Engineer: The target is a baseplate assembly protein from Campylobacterales, possibly just one domain.

Target sequence: MKQQLNTQEAISRILITPLLSRVNMPEYGSLLFELIDKPINDEWILDATRYTYEAIEKNEPRVSIKKVSISTGESVSINITYLENGVTQTFNIGFQEVTNAAA

Starting binder: NPKNRNLLIMLIIQIAANFIQNVKEQFGDDDEMKKLAKKLESLKKKKKDGKFSTDELKKFLKALIKVDDKIEKKEQ

Analyst: All structures and binding effects here are computed, so however plausible, they remain unmeasured predictions.

Engineer: What comes of mutating the binder's glutamine 14 to alanine? It sits in helix 1 and grazes target Val98.

Analyst: The variant ranks worse, and its placement on the target is uncertain. Such a light contact doesn't explain the loss.

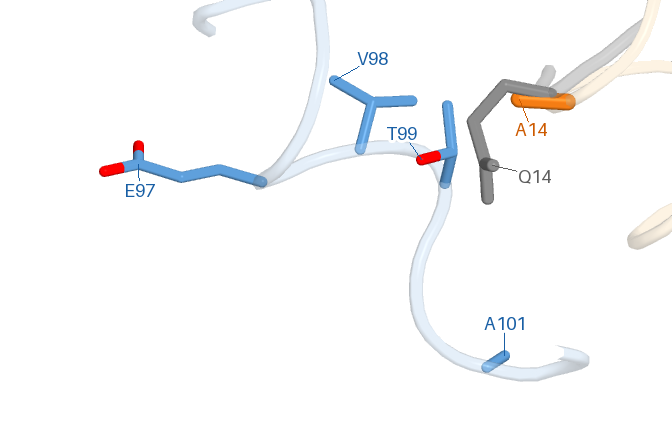
Glutamine 14 to alanine near target Val98, with the old side chain gray, the new one orange and target residues blue. These views use one predicted model apiece and draw its polar contacts as dashes; the discussion ignores those that don't recur across predictions.

Engineer: How about glutamine 14 to leucine, lysine 58 to glutamine and glutamine 76 to glutamate? Besides Gln14's light contact, Lys58 in helix 3 rests on target Phe33, while the terminal Gln76 has no regular partner.

Analyst: This also ranks worse. With no reliable binding mode, the three effects can't be separated.

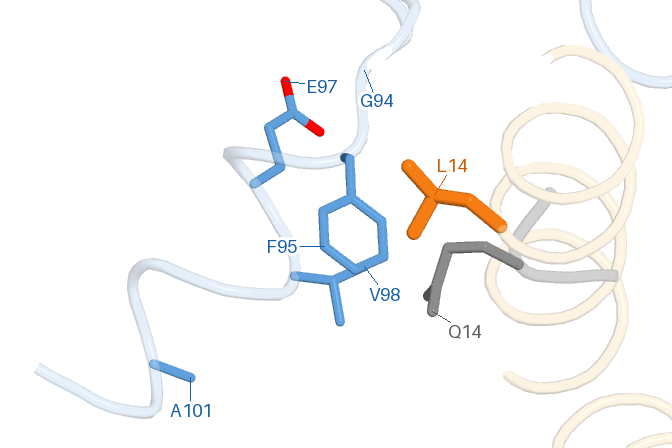
Glutamine 14 to leucine near target Gly94, Phe95 and Val98.

Engineer: Next are phenylalanine 19 to leucine, phenylalanine 27 to glutamate and glutamate 72 to glutamine. On the target, Phe19 meets Leu5 and Arg13, Phe27 meets Gln4, and Glu72 forms a salt bridge with Arg13.

Analyst: The ranking hardly moves, so the starting design stays. Leu19 only brushes target Ile16, Glu27 makes no lasting contact, and Gln72 lies against target Leu5. These original contacts seem to have some leeway.

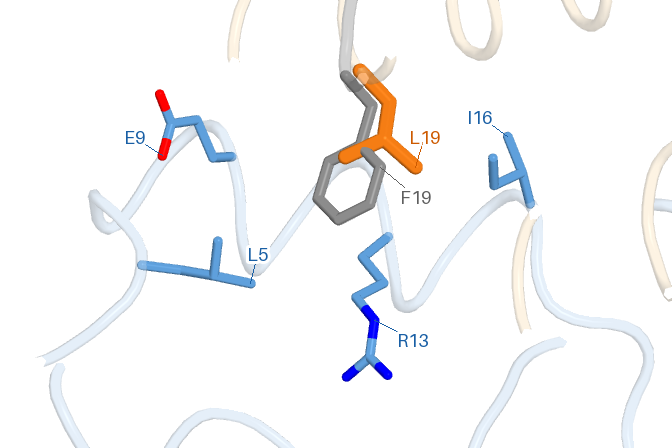
Phenylalanine 19 to leucine beside target Leu5, Arg13 and Ile16.

Engineer: And isoleucine 9 to phenylalanine, isoleucine 15 to leucine and glutamine 26 to valine? Ile9 touches target Ile36, Ile15 sits among target Ser12, Ile16 and Ile93, and Gln26 hydrogen-bonds to the backbone of target Gln4.

Analyst: It ranks about the same and isn't kept. Phe9 just skims Ile36, Leu15 retains both target isoleucines, and Val26 leans on target Gln3 and Gln4. Leucine probably fits because it matches isoleucine in size and hydrophobicity.

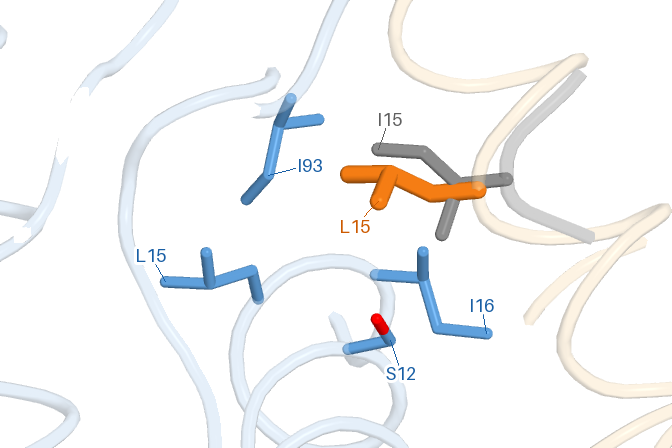
Isoleucine 15 to leucine among target Ser12, Leu15, Ile16 and Ile93.

Engineer: What about glutamine 14 to leucine alone, at the edge of target Val98?

Analyst: It ranks worse, again without a dependable placement. Both a small and a larger nonpolar side chain lose here, so glutamine's polar amide may matter, though the contacts don't show how.

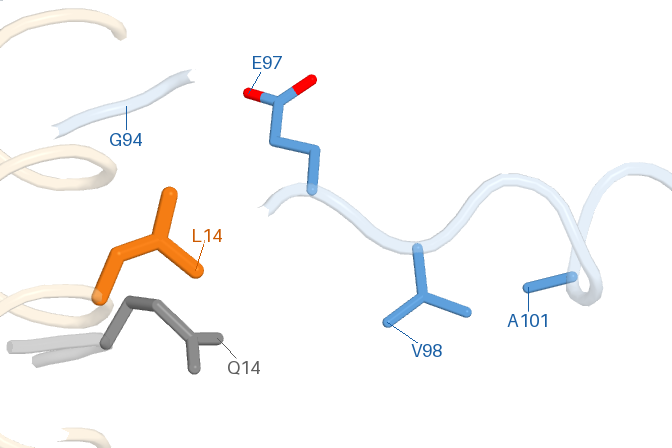
Glutamine 14 to leucine near target Gly94, Glu97 and Val98.

Engineer: Take glutamine 26 to histidine, replacing the side chain that bonds to target Gln4's backbone.

Analyst: That ranks better and becomes the best design so far. His26 keeps the backbone hydrogen bond, adds another to target Glu9 and rests against it. The ring's two nitrogens probably let it serve both partners.

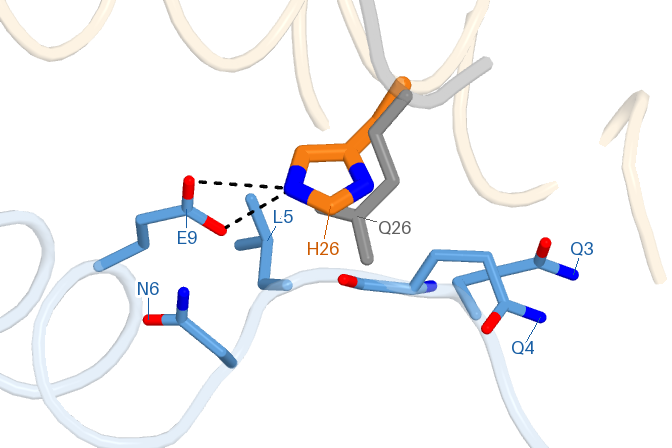
Glutamine 26 to histidine beside target Gln4 and Glu9.

Engineer: From there, what of phenylalanine 27 to valine, leucine 61 to asparagine and glutamine 76 to leucine? Phe27 now contacts target Gln3, Leu61 covers target Pro18 and Phe33, and Gln76 grazes target Lys2.

Analyst: The combination ranks worse. Val27 and Leu76 only brush target Met1, while Asn61 keeps Pro18 but loses Phe33. Binder Ile65 also loses target Arg13 and Ile16. A polar amide on a hydrophobic patch is a plausible cause, but it isn't isolated.

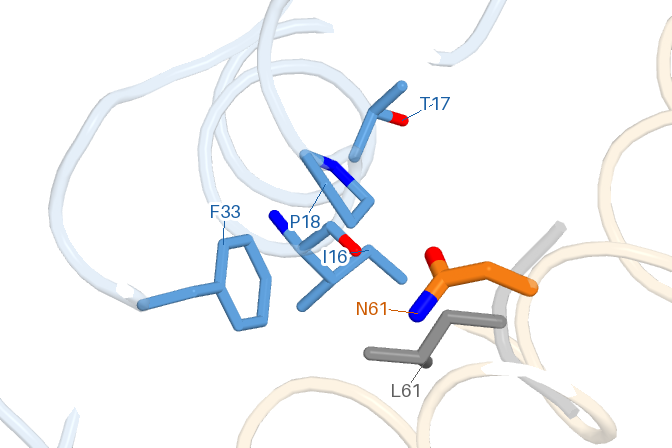
Leucine 61 to asparagine near target Ile16, Pro18 and Phe33.

Engineer: And leucine 64 to lysine, where helix 3 lightly touches target Ile16?

Analyst: It ranks level with the best design so far, which stays. Lys64 lies along Ile16 and hydrogen-bonds to target Thr17, but binder Phe19, Lys62 and Ile65 each lose a contact. Gains and losses may cancel.

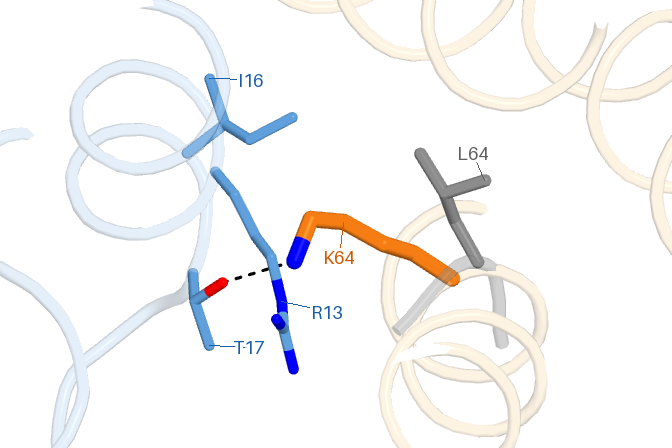
Leucine 64 to lysine beside target Arg13, Ile16 and Thr17.

Engineer: What does isoleucine 15 to phenylalanine do, amid target Ser12, Ile16 and Ile93?

Analyst: It ranks far worse, and no trustworthy binding mode emerges. Since leucine is tolerated in an earlier combination, the site probably accepts a medium aliphatic side chain but lacks room for a rigid ring.

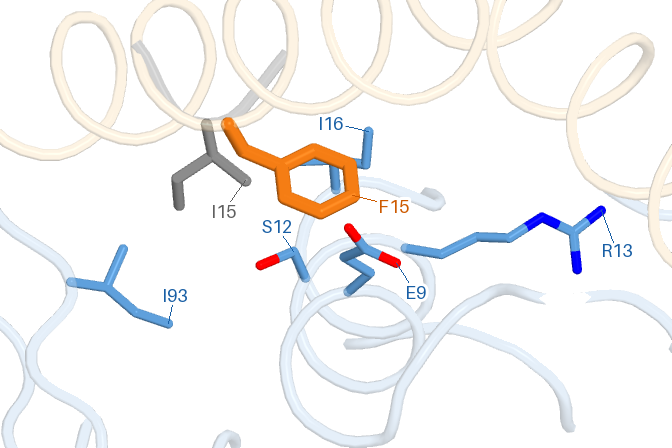
Isoleucine 15 to phenylalanine, overlaid on the earlier design's pose, among target Ser12, Ile16 and Ile93.

Engineer: Suppose leucine 64 to lysine comes with aspartate 68 to alanine and glutamate 72 to arginine. Leu64 skims target Ile16, Asp68 pairs with target Arg13, and Glu72 touches target Leu5.

Analyst: This ranks far worse, with the binder's position left uncertain. Lys64 alone is neutral, which points toward the other two mutations. Removing two acids while adding positive charge likely clashes with target Arg13 and Arg22.

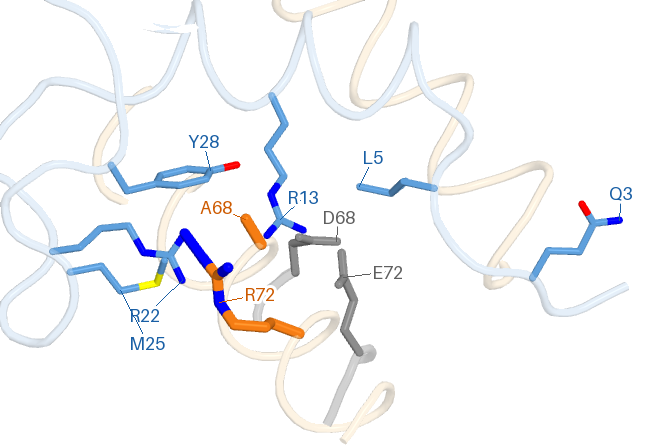
Glutamate 72 to arginine and aspartate 68 to alanine near target Leu5, Arg13 and Arg22.

Engineer: Then arginine 5 to asparagine, leucine 57 to serine and isoleucine 65 to threonine? Arg5 touches target Ile36 and salt-bridges target Asp37. Leu57 meets target Phe33, and Ile65 spans target Arg13, Ile16, Thr17 and Arg22.

Analyst: The variant ranks worse, and the binder shifts. Asn5 hydrogen-bonds to the backbone of Ile36 and Asp37, but the salt bridge is gone. Ser57 and Thr65 both lose their hold, probably being too small and polar to cover those surfaces.

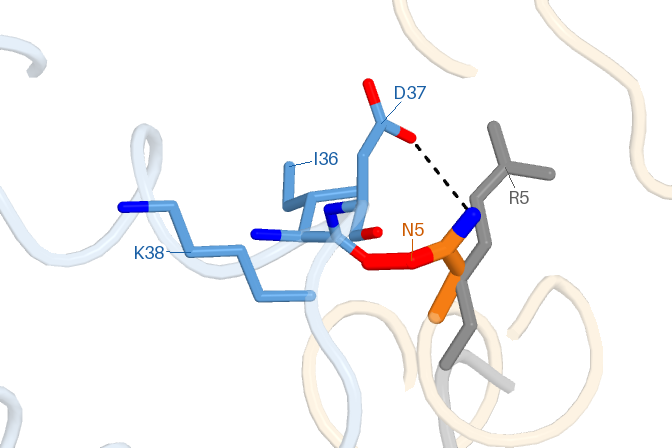
Arginine 5 to asparagine beside target Ile36, Asp37 and Lys38.

Engineer: How about lysine 44 to glutamate, lysine 48 to aspartate and glutamate 75 to histidine? Both lysines are in helix 2, without stable target contacts, and Glu75 grazes target Gln3.

Analyst: It ranks better, and all three carry forward. None of the new residues holds a consistent target contact, and binder His26 rests less against target Glu9, so the interface doesn't explain the gain. The more negative overall charge might contribute.

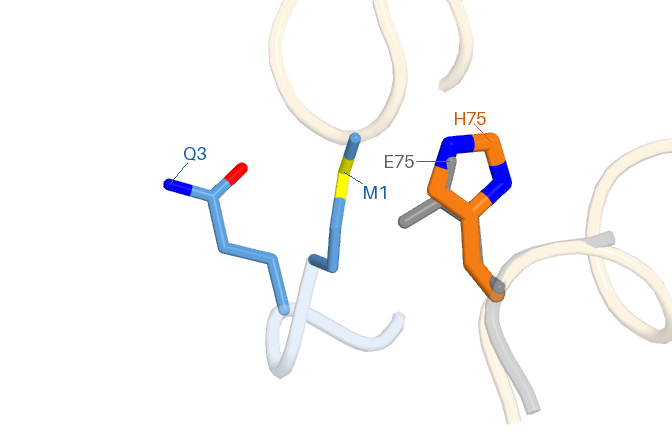
Glutamate 75 to histidine near target Met1 and Gln3.

Engineer: Next come asparagine 4 to aspartate, isoleucine 12 to methionine and glutamine 14 to alanine. On the target, Asn4 meets Ile40, Ile12 sits against Phe33 and Ile36, and Gln14 brushes Gly94 and Phe95.

Analyst: Together they rank far worse. Asp4 keeps Ile40 and Ala14 remains peripheral, but Met12 gives up Phe33 and Ile36 for faint contacts with target Leu15, Ile16 and Leu32. That lost packing may compound the cost already seen for Ala14.

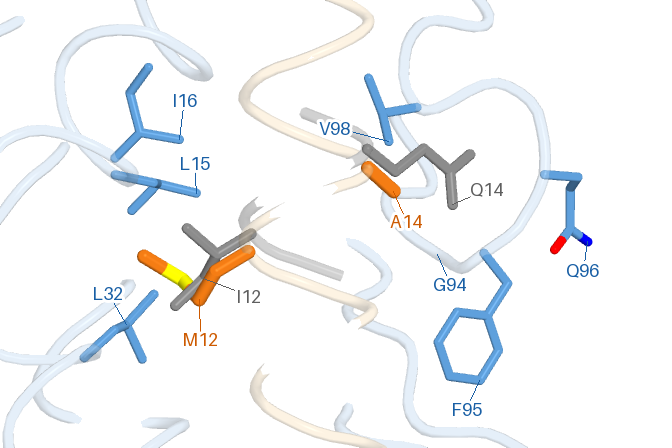
Isoleucine 12 to methionine and glutamine 14 to alanine near target Leu15, Ile16, Leu32, Gly94 and Phe95.

Engineer: What of leucine 7 to proline, leucine 8 to valine and leucine 11 to isoleucine? Leu7 lies on target Glu74, Ser75 and Val76, Leu8 on target Leu35, Ile36 and Trp44, and Leu11 on target Val76, Ile78 and Ile93.

Analyst: The result ranks far worse. Pro7 touches target Ile40 and Val76, Val8 loses Leu35, and Ile11 loses Ile93. Binder Arg5's salt bridge also disappears. Proline may distort helix 1, while the beta-branched replacements probably reach less deeply than leucine.

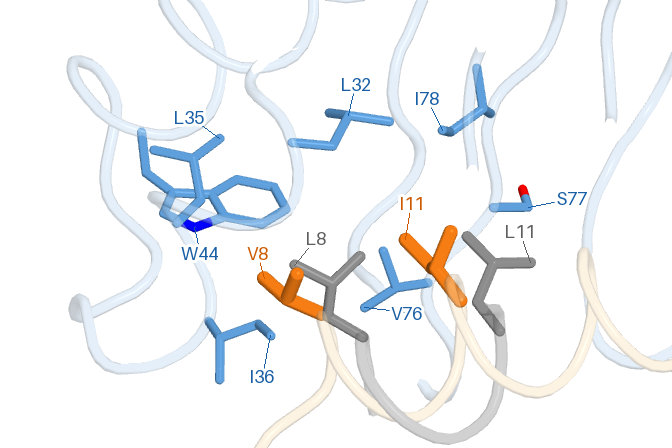
Leucine 11 to isoleucine and leucine 8 to valine among target Leu35, Ile36, Trp44, Val76 and Ile78.

Engineer: And glutamine 14 to alanine alone in this background, where it skims target Gly94 and Phe95?

Analyst: It ranks worse. Ala14 just reaches Gly94, while binder Arg5 loses target Ile36 and binder Ile65 loses target Arg13. The effect may be indirect, through how the binder seats.

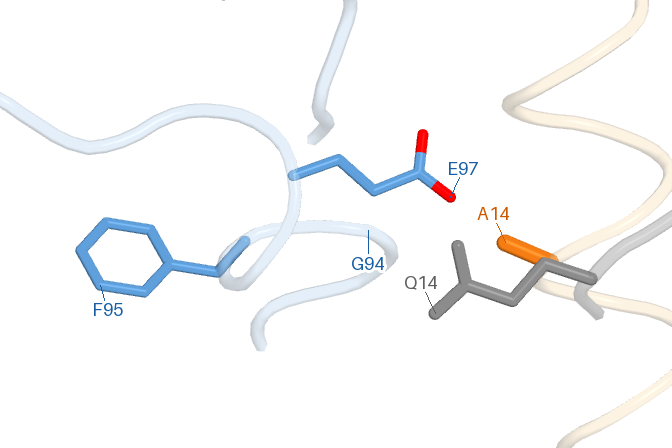
Glutamine 14 to alanine near target Gly94, Phe95 and Glu97.

Engineer: Consider phenylalanine 19 to methionine, threonine 54 to glutamate and isoleucine 65 to leucine. On the target, Phe19 covers Leu5, Arg13 and Ile16, Thr54 grazes Ile36 and Asp37, and Ile65 meets Arg13, Ile16, Thr17 and Arg22.

Analyst: That ranks far worse. Met19 loses Leu5, Leu65 retains only Thr17, and Glu54 touches Ile36 but brings its negative charge near Asp37. Binder Arg5 and Asp69 each lose a salt bridge. Repulsion and poorer packing could both contribute.

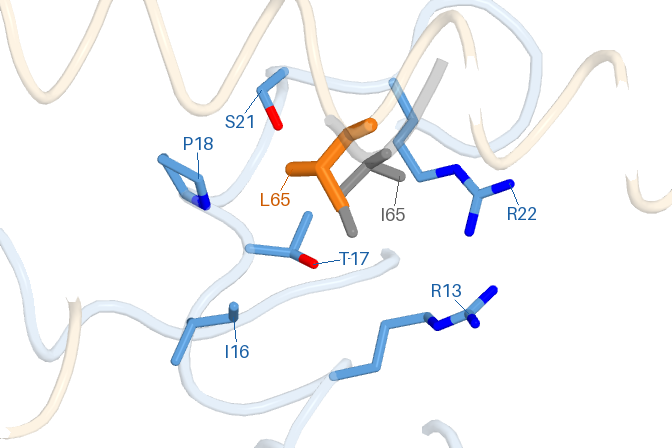
Isoleucine 65 to leucine near target Arg13, Ile16, Thr17 and Arg22.

Engineer: What about asparagine 22 to methionine, histidine 26 to arginine and lysine 47 to valine? Asn22 touches target Glu9, His26 now only brushes target Gln4, Leu5, Asn6 and Glu9, and Lys47 has no regular partner.

Analyst: This ranks better, making it the best design so far. Arg26 forms a salt bridge with Glu9, Met22 rests against that same glutamate, and Val47 stays off the interface. Binder Phe27 also gains target Leu5. The charge pair is a likely contributor, though no variant isolates it.

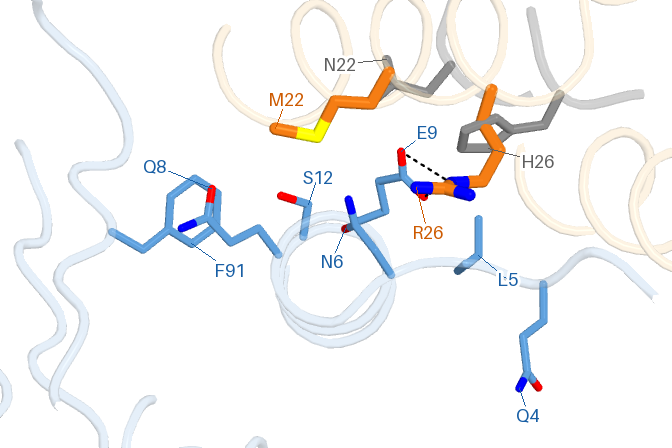
Histidine 26 to arginine and asparagine 22 to methionine around target Gln4, Leu5 and Glu9.

Engineer: And leucine 7 to arginine, leucine 11 to phenylalanine and leucine 57 to phenylalanine? Leu7 contacts target Ile40, Glu74 and Val76, Leu11 target Val76, Ile78 and Ile93, and Leu57 target Phe33.

Analyst: The variant ranks far worse. Arg7 trades its packing for hydrogen bonds to the backbone of target Thr72 and Gly73. Phe11 keeps its partners and adds target Ser77, and Phe57 stays on Phe33. Lost hydrophobic cover at position 7 or crowding by the rings may be responsible.

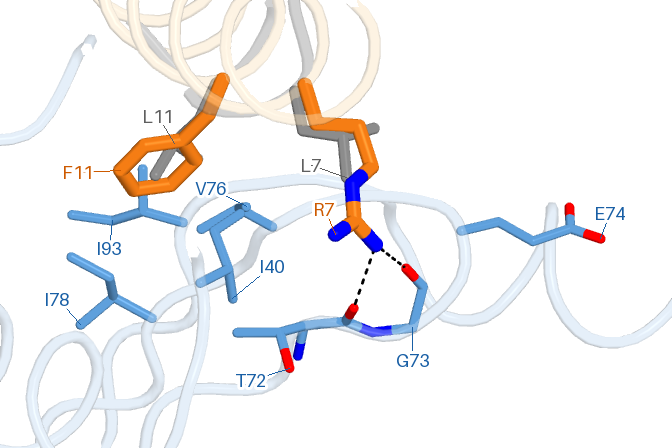
Leucine 11 to phenylalanine and leucine 7 to arginine near target Thr72, Gly73, Val76, Ile78 and Ile93.

Engineer: What does glutamine 14 to alanine do now that the glutamine rests against target Gly94?

Analyst: Once more it ranks worse. Ala14 only grazes target Phe95, and binder Lys58 loses target Phe33. Glutamine is preferred in every background tested, for reasons its modest contacts leave unclear.

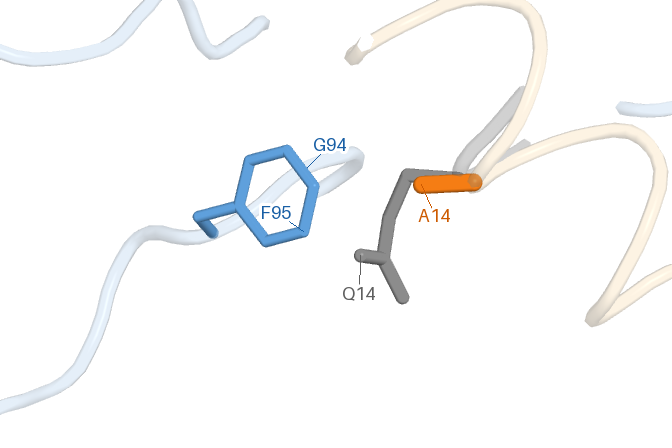
Glutamine 14 to alanine beside target Gly94 and Phe95.

Engineer: Which design is best overall?

Analyst: The one carrying Met22, Arg26, Glu44, Val47, Asp48 and His75. It ranks far better than the start, with a confidently predicted interface.

Final sequence: NPKNRNLLIMLIIQIAANFIQMVKERFGDDDEMKKLAKKLESLEKKVDDGKFSTDELKKFLKALIKVDDKIEKKHQ

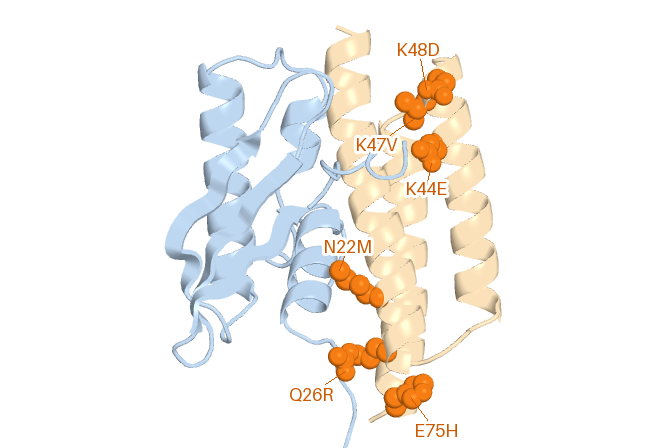
The final complex, with the target pale blue, the binder pale orange and side chains that differ from the start as orange spheres.

Engineer: What does this target want from a binder?

Analyst: The predictions favor a medium-sized aliphatic face on helix 1. Binder Leu7, Leu8, Leu11, Ile12 and Ile15 cover a target surface that includes Ile16, Phe33, Ile36, Trp44, Val76, Ile78 and Ile93. From helix 3, Leu57, Leu61 and Ile65 extend that cover over target Phe33 and Ile16.

Around this core they favor complementary charges: binder Arg5 for target Asp37, Arg26 for target Glu9, and acids at 68, 69 and 72 for target Arg13 and Arg22. Binder Gln14 is worth keeping, while positions 19, 27 and 64 show some tolerance.

The clearest things to avoid are an aromatic ring at 15 and alanine or leucine at 14. On the weaker evidence of combined mutations, the predictions also disfavor proline in helix 1, polar or reshaped core side chains, an acid near target Asp37, and positive charge replacing the acids that face the target's arginines.